The target is the EIIB subunit of a PTS transporter from an unclassified Cellulomonas, possibly just one domain of the protein. The site, approached here by a nanobody, consists mostly of strands and loops, with a tryptophan and several arginines beside hydrophobic side chains.

Target sequence: MTEVDAARVADALLAAVGGVGNIALLTRCWARLRFELVNPDAVDRDAVSAVPEVVLGVHQHGQFQVVLRAGLLETFAALENLLLQPRPAQDRRDEDAPYER

Starting nanobody: QVQLQESGGGLVQAGGSLRLSCAASGQTFGIDSMGWFRQAPGKEREFVALIIVSSGKAYYADSVQGRFTISRDNAETTVYLQMNSLKPEDTAVYYCAADAPNPYNPRGFDDYWGQGTQVTVSS

Predicted starting complex, target first:
Amino acid sequence: MTEVDAARVADALLAAVGGVGNIALLTRCWARLRFELVNPDAVDRDAVSAVPEVVLGVHQHGQFQVVLRAGLLETFAALENLLLQPRPAQDRRDEDAPYER
Amino acid sequence: QVQLQESGGGLVQAGGSLRLSCAASGQTFGIDSMGWFRQAPGKEREFVALIIVSSGKAYYADSVQGRFTISRDNAETTVYLQMNSLKPEDTAVYYCAADAPNPYNPRGFDDYWGQGTQVTVSS
């Protein structure tokens, strides 16, 4: 998987599992991304399945797990980078509130 | 702390069958899943199949669905890959893999890999 593909996959999965604020812990194993989610019901299963690199997504062991065809380490690293960035204005909705007046 | 040993690889004609085995030893009681990856020369290691130990559920890459079956001996930590209707594109080194919770971070998992077994499918 190229660097561009891993970033696209990471962005798509992040959105599909409910965004940065819904991820309590991200880990991985040899074949699976493992998301411990604040709200497991926020997962958009159709969006997960729409990612061509995804073999499957399942809830097991208190986690939402995603199996990738290839490029697991690259995608995990991209997701880690997204989780370590300063959080977007989601937790700062007052910045997005109508102060434009 | 977990050792994995593959066996059963070899040379087979297209259309033939092989059964791979993977024996896990060491601290095996924590293994969460076992499965198979493969790597052809010049390509990335790719997912083939996995089985979840607790549920027995199996999952497959699209390229092998319907031809390969992963199974596990419930009494032991041995996993099998039955490969039927083999094609030349299945030629690869097949690696057994397992994961288990990290003893220092139980929400984290450690990966274990075997050394690989060669499968060669001739036309």
């Amino acid at each position: 998987m190229t660097e561009v593909d891993a970033a696209r996959v990471a962005d798509a999965l992040l959105a599909a599992v409910g965004g940065v604020g819904n991820i309590a812990l991200l880990t991985r194993c040899w074949a699976r991304l493992r998301f411990e989610l604040v709200n497991p019901d926020a997962v958009d299963r159709d969006a997960v399945s729409a990612v061509p690199e995804v073999v499957l997504g399942v809830h097991q062991h208190g986690q939402f797990q995603v199996v990738l065809r290839a490029g697991l380490l690259e995608t995990f690293a991209a997701l880690e980078n997204l989780l370590l960035q300063p959080r977007p204005a989601q937790d700062r909705r007052d910045e997005d509130a109508p102060y434009e007046r | 702390q977990v050792q994995l040993q593959e066996s059963g690889g070899g040379l087979v004609q297209a259309g033939g069958s092989l059964r791979l085995s993977c024996a896990a030893s060491g601290q095996t009681f924590g293994i969460d899943s076992m499965g198979w990856f493969r790597q052809a020369p010049g390509k990335e290691r790719e997912f083939v199949a996995l089985i979840i130990v607790s549920s027995g559920k199996a999952y497959y890459a699209d390229s092998v669905q319907g031809r390969f079956t992963i199974s596990r001996d419930n009494a032991e930590t041995t996993v099998y890959l039955q490969m039927n209707s083999l094609k030349p594109e299945d030629t690869a080194v097949y690696y057994c893999a397992a994961d288990a919770p990290n003893p220092y971070n139980p929400r984290g998992f450690d990966d274990y890999w075997g050394q690989g077994t060669q499968v060669t499918v001739s036309s």

All structures and changes in binding described here come from calculation, and none has been checked by experiment. Numbering is sequential along each chain, with no antibody scheme, and residues belong to the binder unless assigned to the target.

## Mutant 1

In CDR2, p.Ile52Val shortens a side chain resting on target Gln60. Predicted affinity decreases. No reliable complex emerges, so poorer packing against the glutamine is only a possible explanation.

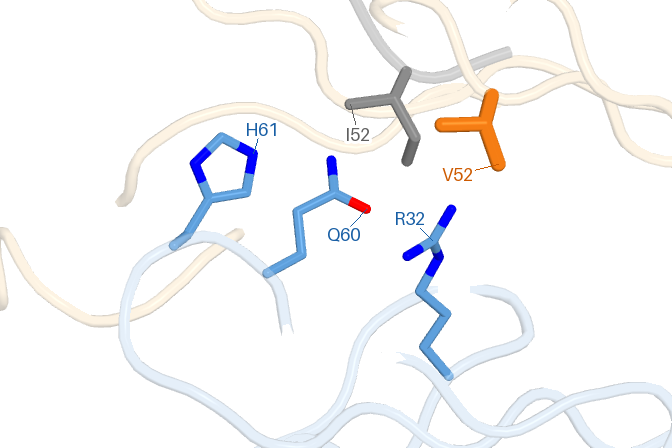
The p.Ile52Val site, with the old side chain gray, the new one orange, and target Arg32, Gln60 and His61 blue. These views use one predicted model apiece and draw its polar contacts as dashes; some don't hold up in repeat predictions, and the text doesn't count them.

## Mutant 2

The mutation p.Ala100Val enlarges a CDR3 residue with no lasting target contact. The result is a large predicted gain, and this becomes the working design. Valine makes no steady contact either, but Ser33 gains a hydrogen bond to target Trp30 and several framework contacts change. The benefit may be indirect, through the shape of CDR3.

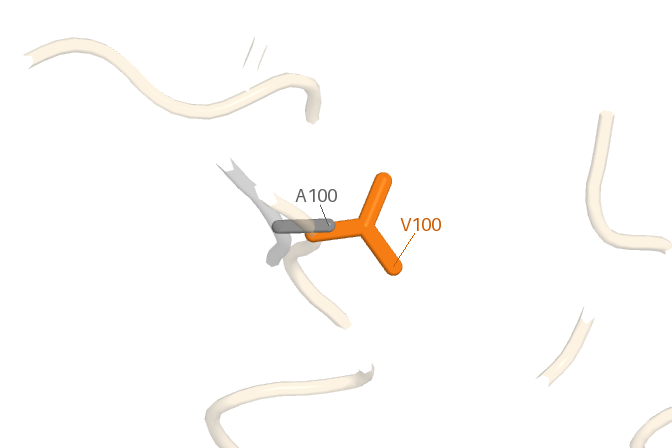
The p.Ala100Val site, with no target residue close enough to draw.

## Mutant 3

In p.Ile52His + p.Arg107Gly, the outgoing isoleucine touches target Gln60, while the CDR3 arginine lies against target Leu25 and forms a salt bridge with target Glu36. The calculation strongly disfavors the pair. Histidine keeps the glutamine contact, but glycine offers only a backbone hydrogen bond to target Thr27. Losing arginine's charge and packing is a plausible cause, though not isolated here.

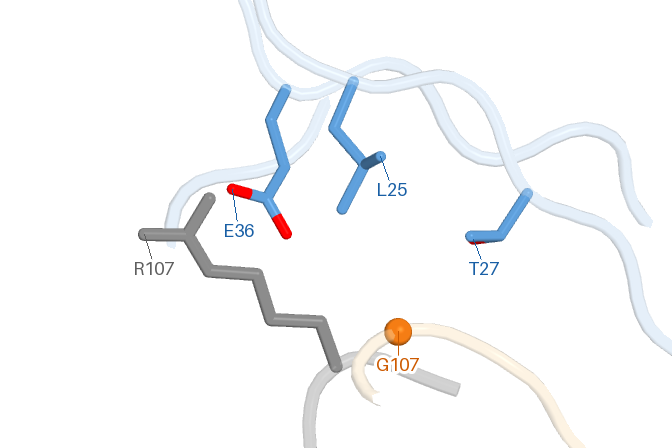
The p.Arg107Gly site with target Leu25, Thr27 and Glu36.

## Mutant 4

With p.Leu50Tyr, an aromatic ring replaces a CDR2 leucine lying against target Trp30 and Arg32. This mutant comes out behind in the prediction. Tyrosine keeps both contacts and hydrogen-bonds to that arginine, but the binder shifts: Asp32 loses its salt bridge to target Arg34, and Ser33 and Phe47 lose interactions with target Trp30. In this background, accommodating the ring seems costly.

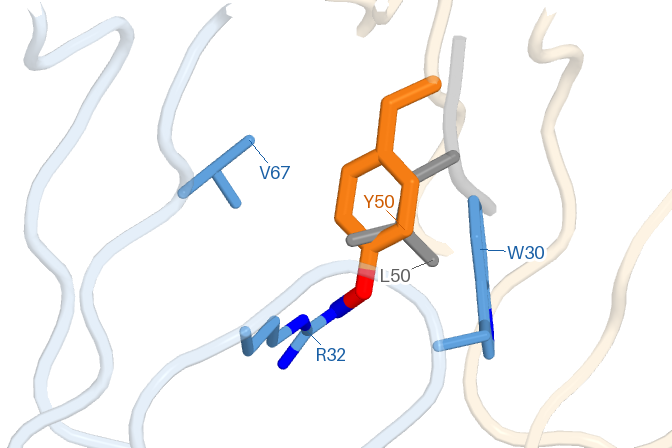
The p.Leu50Tyr site with target Trp30, Arg32 and Val67.

## Mutant 5

Next is p.Leu50Glu + p.Tyr59Val + p.Ala97Ile + p.Asp111Trp. Leu50, Ala97 and Asp111 all touch target Trp30, Asp111 also pairs with target Arg28, and Tyr59 rests on target Leu56. Predicted affinity decreases sharply. The binder cannot be placed reliably; crowding around the target tryptophan and loss of the salt bridge may both contribute.

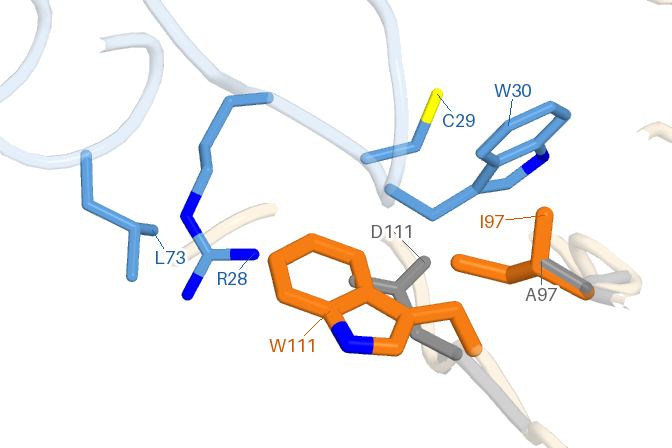
The mutations p.Asp111Trp + p.Ala97Ile, laid onto the earlier pose, with target Arg28, Cys29, Trp30 and Leu73.

## Mutant 6

The pair p.Phe29Ser + p.Phe109Ala removes two rings: Phe29 in CDR1 has no steady target contact, and Phe109 in CDR3 leans on target Arg34. The mutant is predicted to bind more tightly, and both mutations are kept. Ala109 now touches target Cys29, Asp99 hydrogen-bonds to target Trp30, and the backbones of Arg107 and target Arg28 pair up despite their like charges. CDR3 may settle differently around the smaller residue, although either mutation could be responsible.

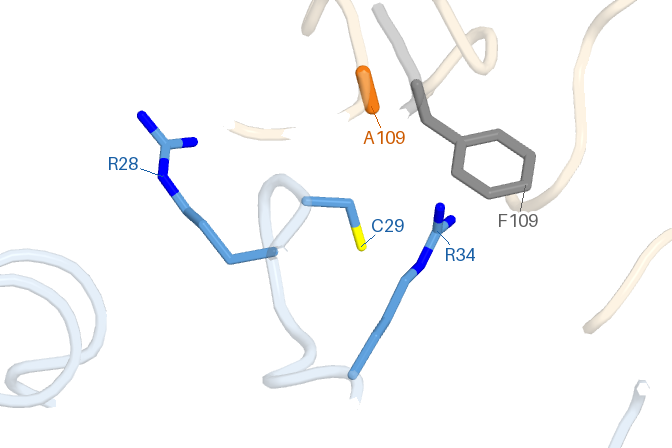
The p.Phe109Ala site with target Arg28, Cys29 and Arg34.

## Mutant 7

This mutant carries p.Ser33Thr + p.Leu50Tyr + p.Ile52Val + p.Gly108Ala. Ser33 hydrogen-bonds to target Trp30 and Arg32, Leu50 touches both, Ile52 meets target Gln60, and Gly108 grazes target Thr27 and Arg34. Predicted affinity increases greatly, and all four join the working design.

Thr33 keeps the bond to the tryptophan, Tyr50 additionally reaches target Val67, and Val52 and Ala108 make only glancing contact. Arg107 leaves target Arg28 and engages target Leu25, Arg34 and Glu36, a better match for its charge. Two of these mutations were disfavored singly, which suggests that their effects depend on the surrounding sequence.

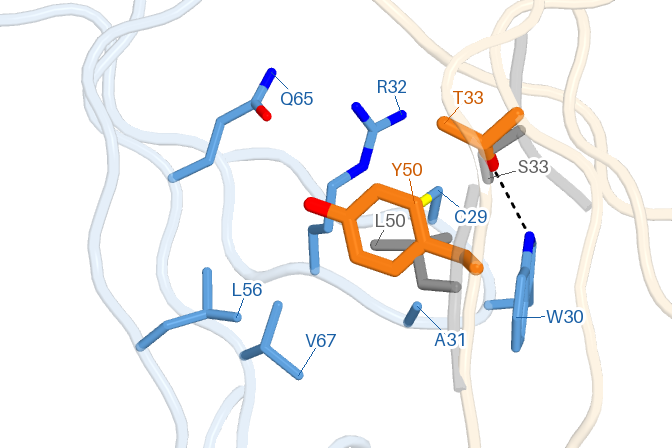
The mutations p.Leu50Tyr + p.Ser33Thr with target Cys29, Trp30, Ala31, Arg32, Leu56, Gln65 and Val67.

## Mutant 8

In p.Tyr50Leu + p.Arg107Tyr, the outgoing tyrosine covers target Trp30, Arg32 and Val67, and the arginine pairs with target Glu36. A large predicted loss follows. Leu50 falls short of target Val67, while Tyr107 lies against target Leu25, Glu36 and Gln63 without a salt bridge. Both the shorter reach and the missing charge may matter.

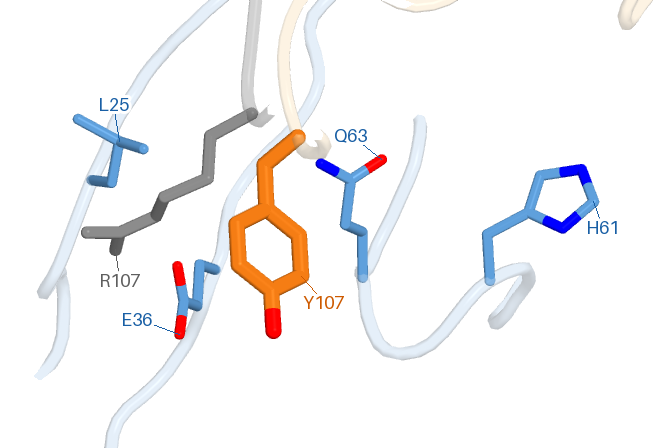
The p.Arg107Tyr site with target Leu25, Glu36, His61 and Gln63.

## Mutant 9

The pair p.Arg107Lys + p.Ala109Ile changes the arginine contacting target Leu25, Arg34 and Glu36, and the alanine touching target Cys29. It is disfavored by the calculation. Isoleucine adds contacts with target Thr27 and Arg34, but lysine retains only the leucine contact. Positive charge alone may not replace arginine's longer reach and broad guanidinium group, though isoleucine could share the blame.

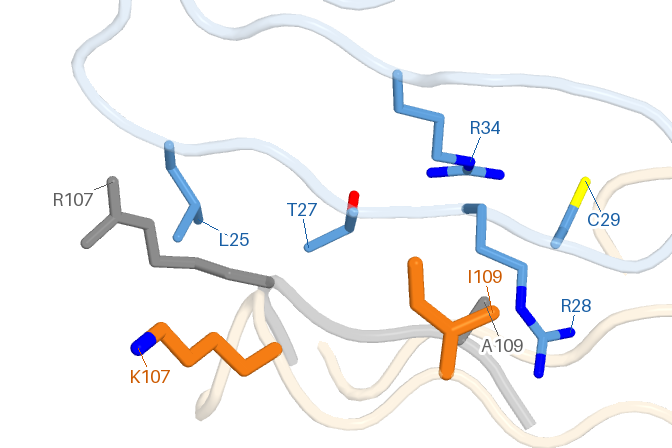
The mutations p.Arg107Lys + p.Ala109Ile, with the old binder laid onto the new pose, beside target Leu25, Thr27, Arg28, Cys29 and Arg34.

## Mutant 10

Here p.Arg107Tyr alone replaces the partner of target Glu36. The mutant is predicted to bind more weakly. Tyrosine touches target Leu25 and Glu36 and makes backbone hydrogen bonds, but these apparently cannot make up for the salt bridge; Ala109 also loses target Cys29. The predicted loss is smaller than in mutant 8, suggesting that Tyr50 is useful in this background.

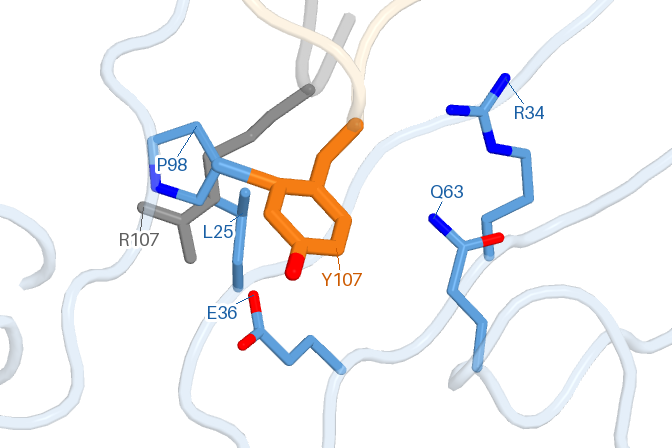
The p.Arg107Tyr site with target Leu25, Arg34, Glu36, Gln63 and Pro98.

## Mutant 11

With p.Val52Phe, a ring replaces a side chain that just brushes target Gln60. It comes out far behind in the prediction. Phenylalanine makes fuller contact with the glutamine, but Glu44, Phe47 and Arg107 lose interactions with target Ala70, Ala31 and Arg34, respectively. Bulk here probably disturbs the fit elsewhere.

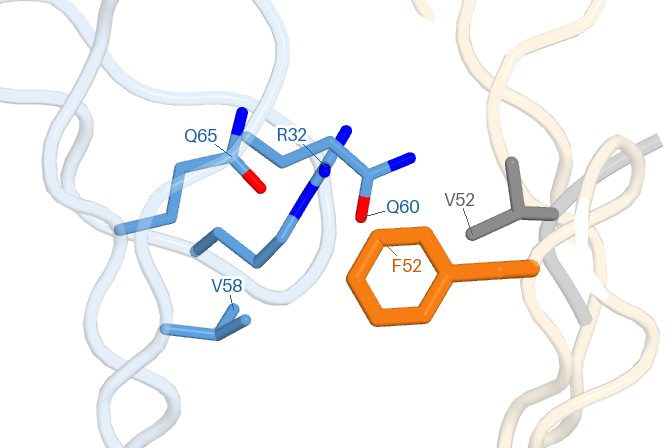
The p.Val52Phe site with target Arg32, Val58, Gln60 and Gln65.

## Mutant 12

The pair p.Gly35Ile + p.Tyr50Ser alters two neighbors of target Trp30: the glycine skims it, and the tyrosine lies against it. Predicted affinity decreases steeply, and no dependable binding arrangement is found. Isoleucine may intrude on the tryptophan's space while serine leaves it less covered.

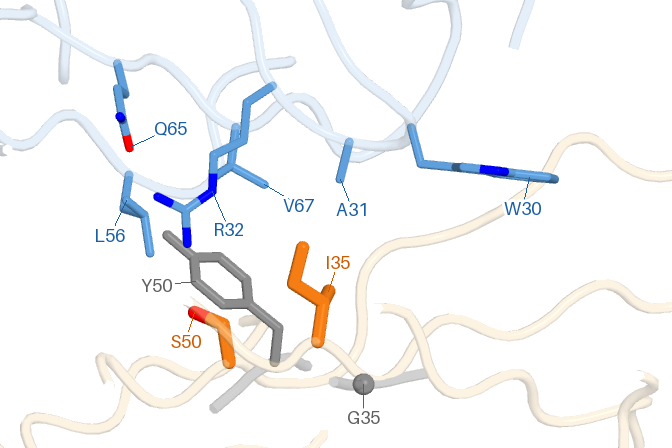
The mutations p.Tyr50Ser + p.Gly35Ile with target Trp30, Ala31, Arg32, Leu56, Gln65 and Val67.

## Mutant 13

The mutations are p.Asp32Glu + p.Asn102Gly + p.Ala108Tyr + p.Ala109Phe. Asp32 bonds to target Arg32 and His61, Asn102 has no steady partner, Ala108 grazes target Thr27 and Arg34, and Ala109 touches target Cys29. Together they give a predicted loss. Yet Glu32 adds a salt bridge to target Arg34, and both rings find target surface to rest on. Arg107 loses a backbone hydrogen bond, but the contacts do not clearly explain the result.

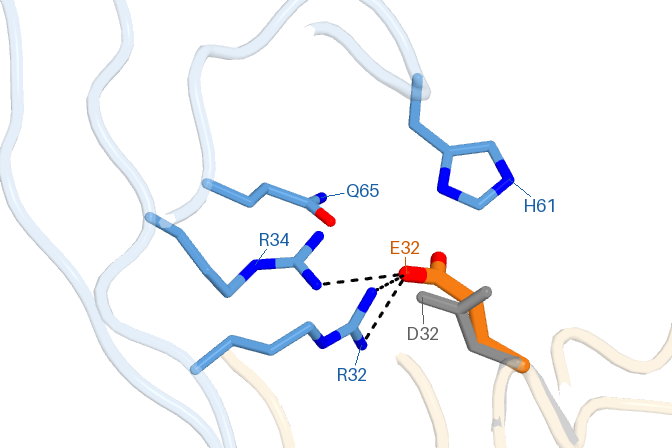
The p.Asp32Glu site, with the old binder laid onto the new pose, beside target Arg32, Arg34, His61 and Gln65.

## Mutant 14

In CDR3, p.Ala98Ser adds a hydroxyl to a residue in marginal contact with target Trp30. Predicted affinity is essentially unchanged, and the working design keeps alanine. Serine makes the same faint contact, probably because it is similarly small.

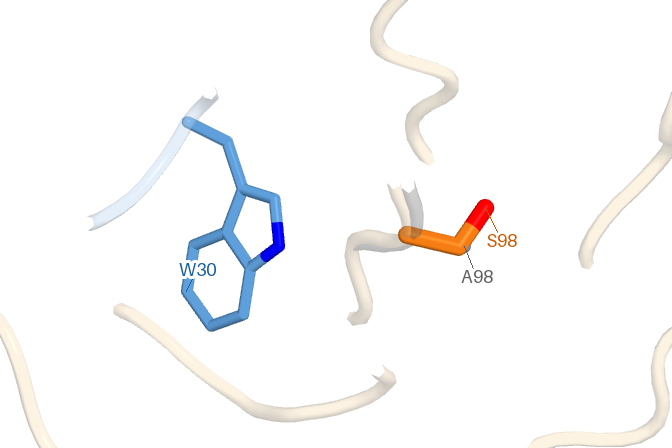
The p.Ala98Ser site with target Trp30.

## Mutant 15

The pair p.Gly35Val + p.Ala98Leu enlarges two residues that only skim target Trp30. The calculation strongly disfavors it. The modelled complex is too uncertain to read, but branched side chains may crowd the tryptophan or distort the binder around it.

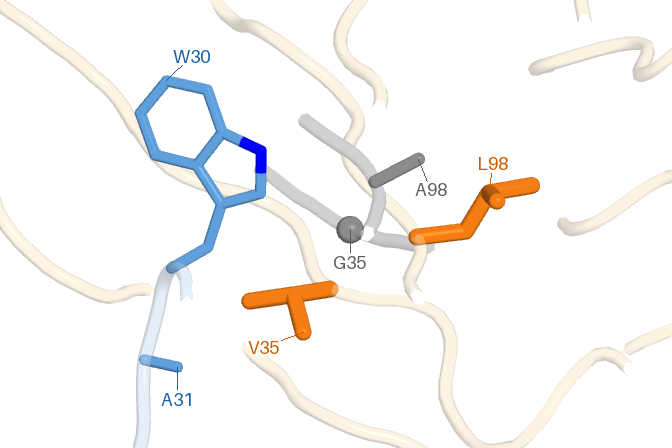
The mutations p.Gly35Val + p.Ala98Leu with target Trp30 and Ala31.

## Mutant 16

In p.Asp32Gly + p.Ala98Leu + p.Arg107Ser + p.Asp111His, the alanine borders target Trp30, and the three charged residues pair with target Arg32, Glu36 and Arg28, respectively. This mutant is predicted to bind far more weakly. Its placement is unresolved; removing complementary charges probably hurts, and bulk at position 98 may too.

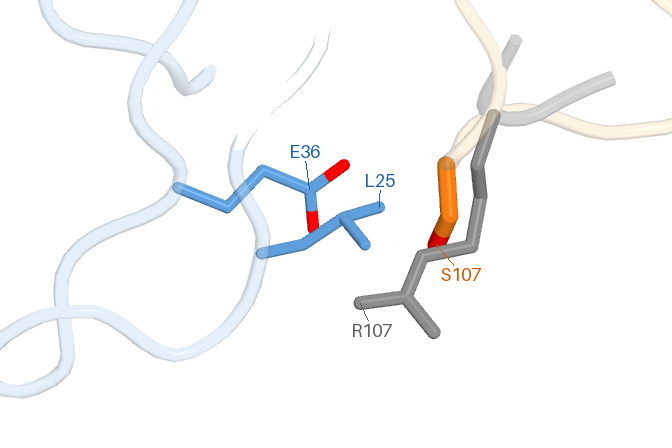
The p.Arg107Ser site with target Leu25 and Glu36.

## Mutant 17

This mutant combines p.Thr33Met + p.Ala98Val + p.Ala108Glu + p.Asp111Val. Thr33 and Asp111 hydrogen-bond to target Trp30, Ala98 borders it, and Ala108 brushes target Thr27 and Arg34. The predicted loss is large. There is no trustworthy structure to inspect, but methionine and valine are unlikely to replace those hydrogen bonds or the salt bridge from Asp111 to target Arg28.

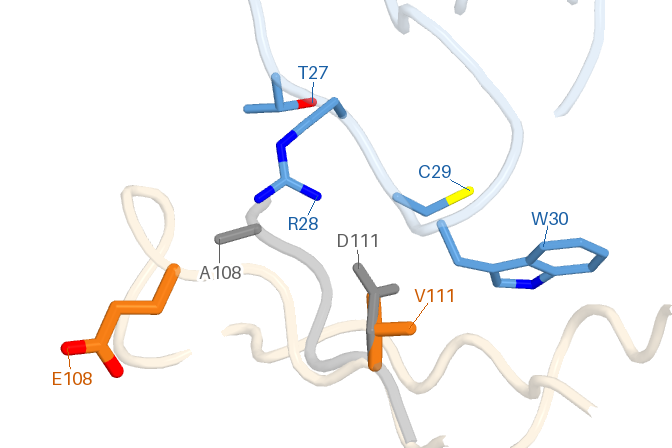
The mutations p.Asp111Val + p.Ala108Glu, laid onto the earlier pose, with target Thr27, Arg28, Cys29 and Trp30.

## What the predictions favor

The best design is mutant 7, which comes out far ahead of the start in the prediction and has a confidently modelled interface. In total it carries p.Phe29Ser + p.Ser33Thr + p.Leu50Tyr + p.Ile52Val + p.Ala100Val + p.Gly108Ala + p.Phe109Ala.

Final sequence: QVQLQESGGGLVQAGGSLRLSCAASGQTSGIDTMGWFRQAPGKEREFVAYIVVSSGKAYYADSVQGRFTISRDNAETTVYLQMNSLKPEDTAVYYCAADVPNPYNPRAADDYWGQGTQVTVSS

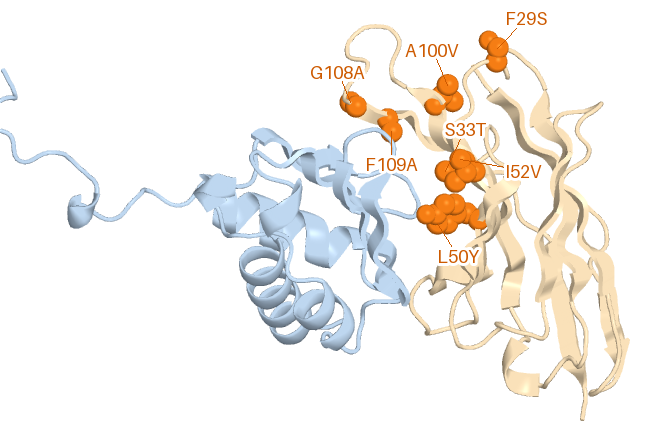
The final complex, with the target pale blue, the binder pale orange, and side chains that differ from the start as orange spheres.

The predictions favor a binder that surrounds target Trp30 with aromatic side chains (Phe37, Phe47 and, in the final background, Tyr50), offers it a hydrogen bond from a small hydroxyl residue at 33, and leaves it room with small residues at 35, 97 and 98. Phe47, Tyr50 and Tyr59 also cover the target's nearby valines and Leu56.

Around this core they favor complementary charges: Asp32 and Asp99 for target Arg32, Asp111 for target Arg28, Asp62 for target Arg69, and Arg107 for target Glu36. Of these, only Arg107 is tested alone, so the others rest mainly on modelled contacts. Valine at 100 is favored even without a steady contact.

The calculations argue against replacing Arg107, stripping away the acidic side chains, or adding bulk at binder positions 35, 52 and 98, although much of that evidence comes from combined mutations. They also disfavor extra local contact that comes at the expense of the rest of the interface.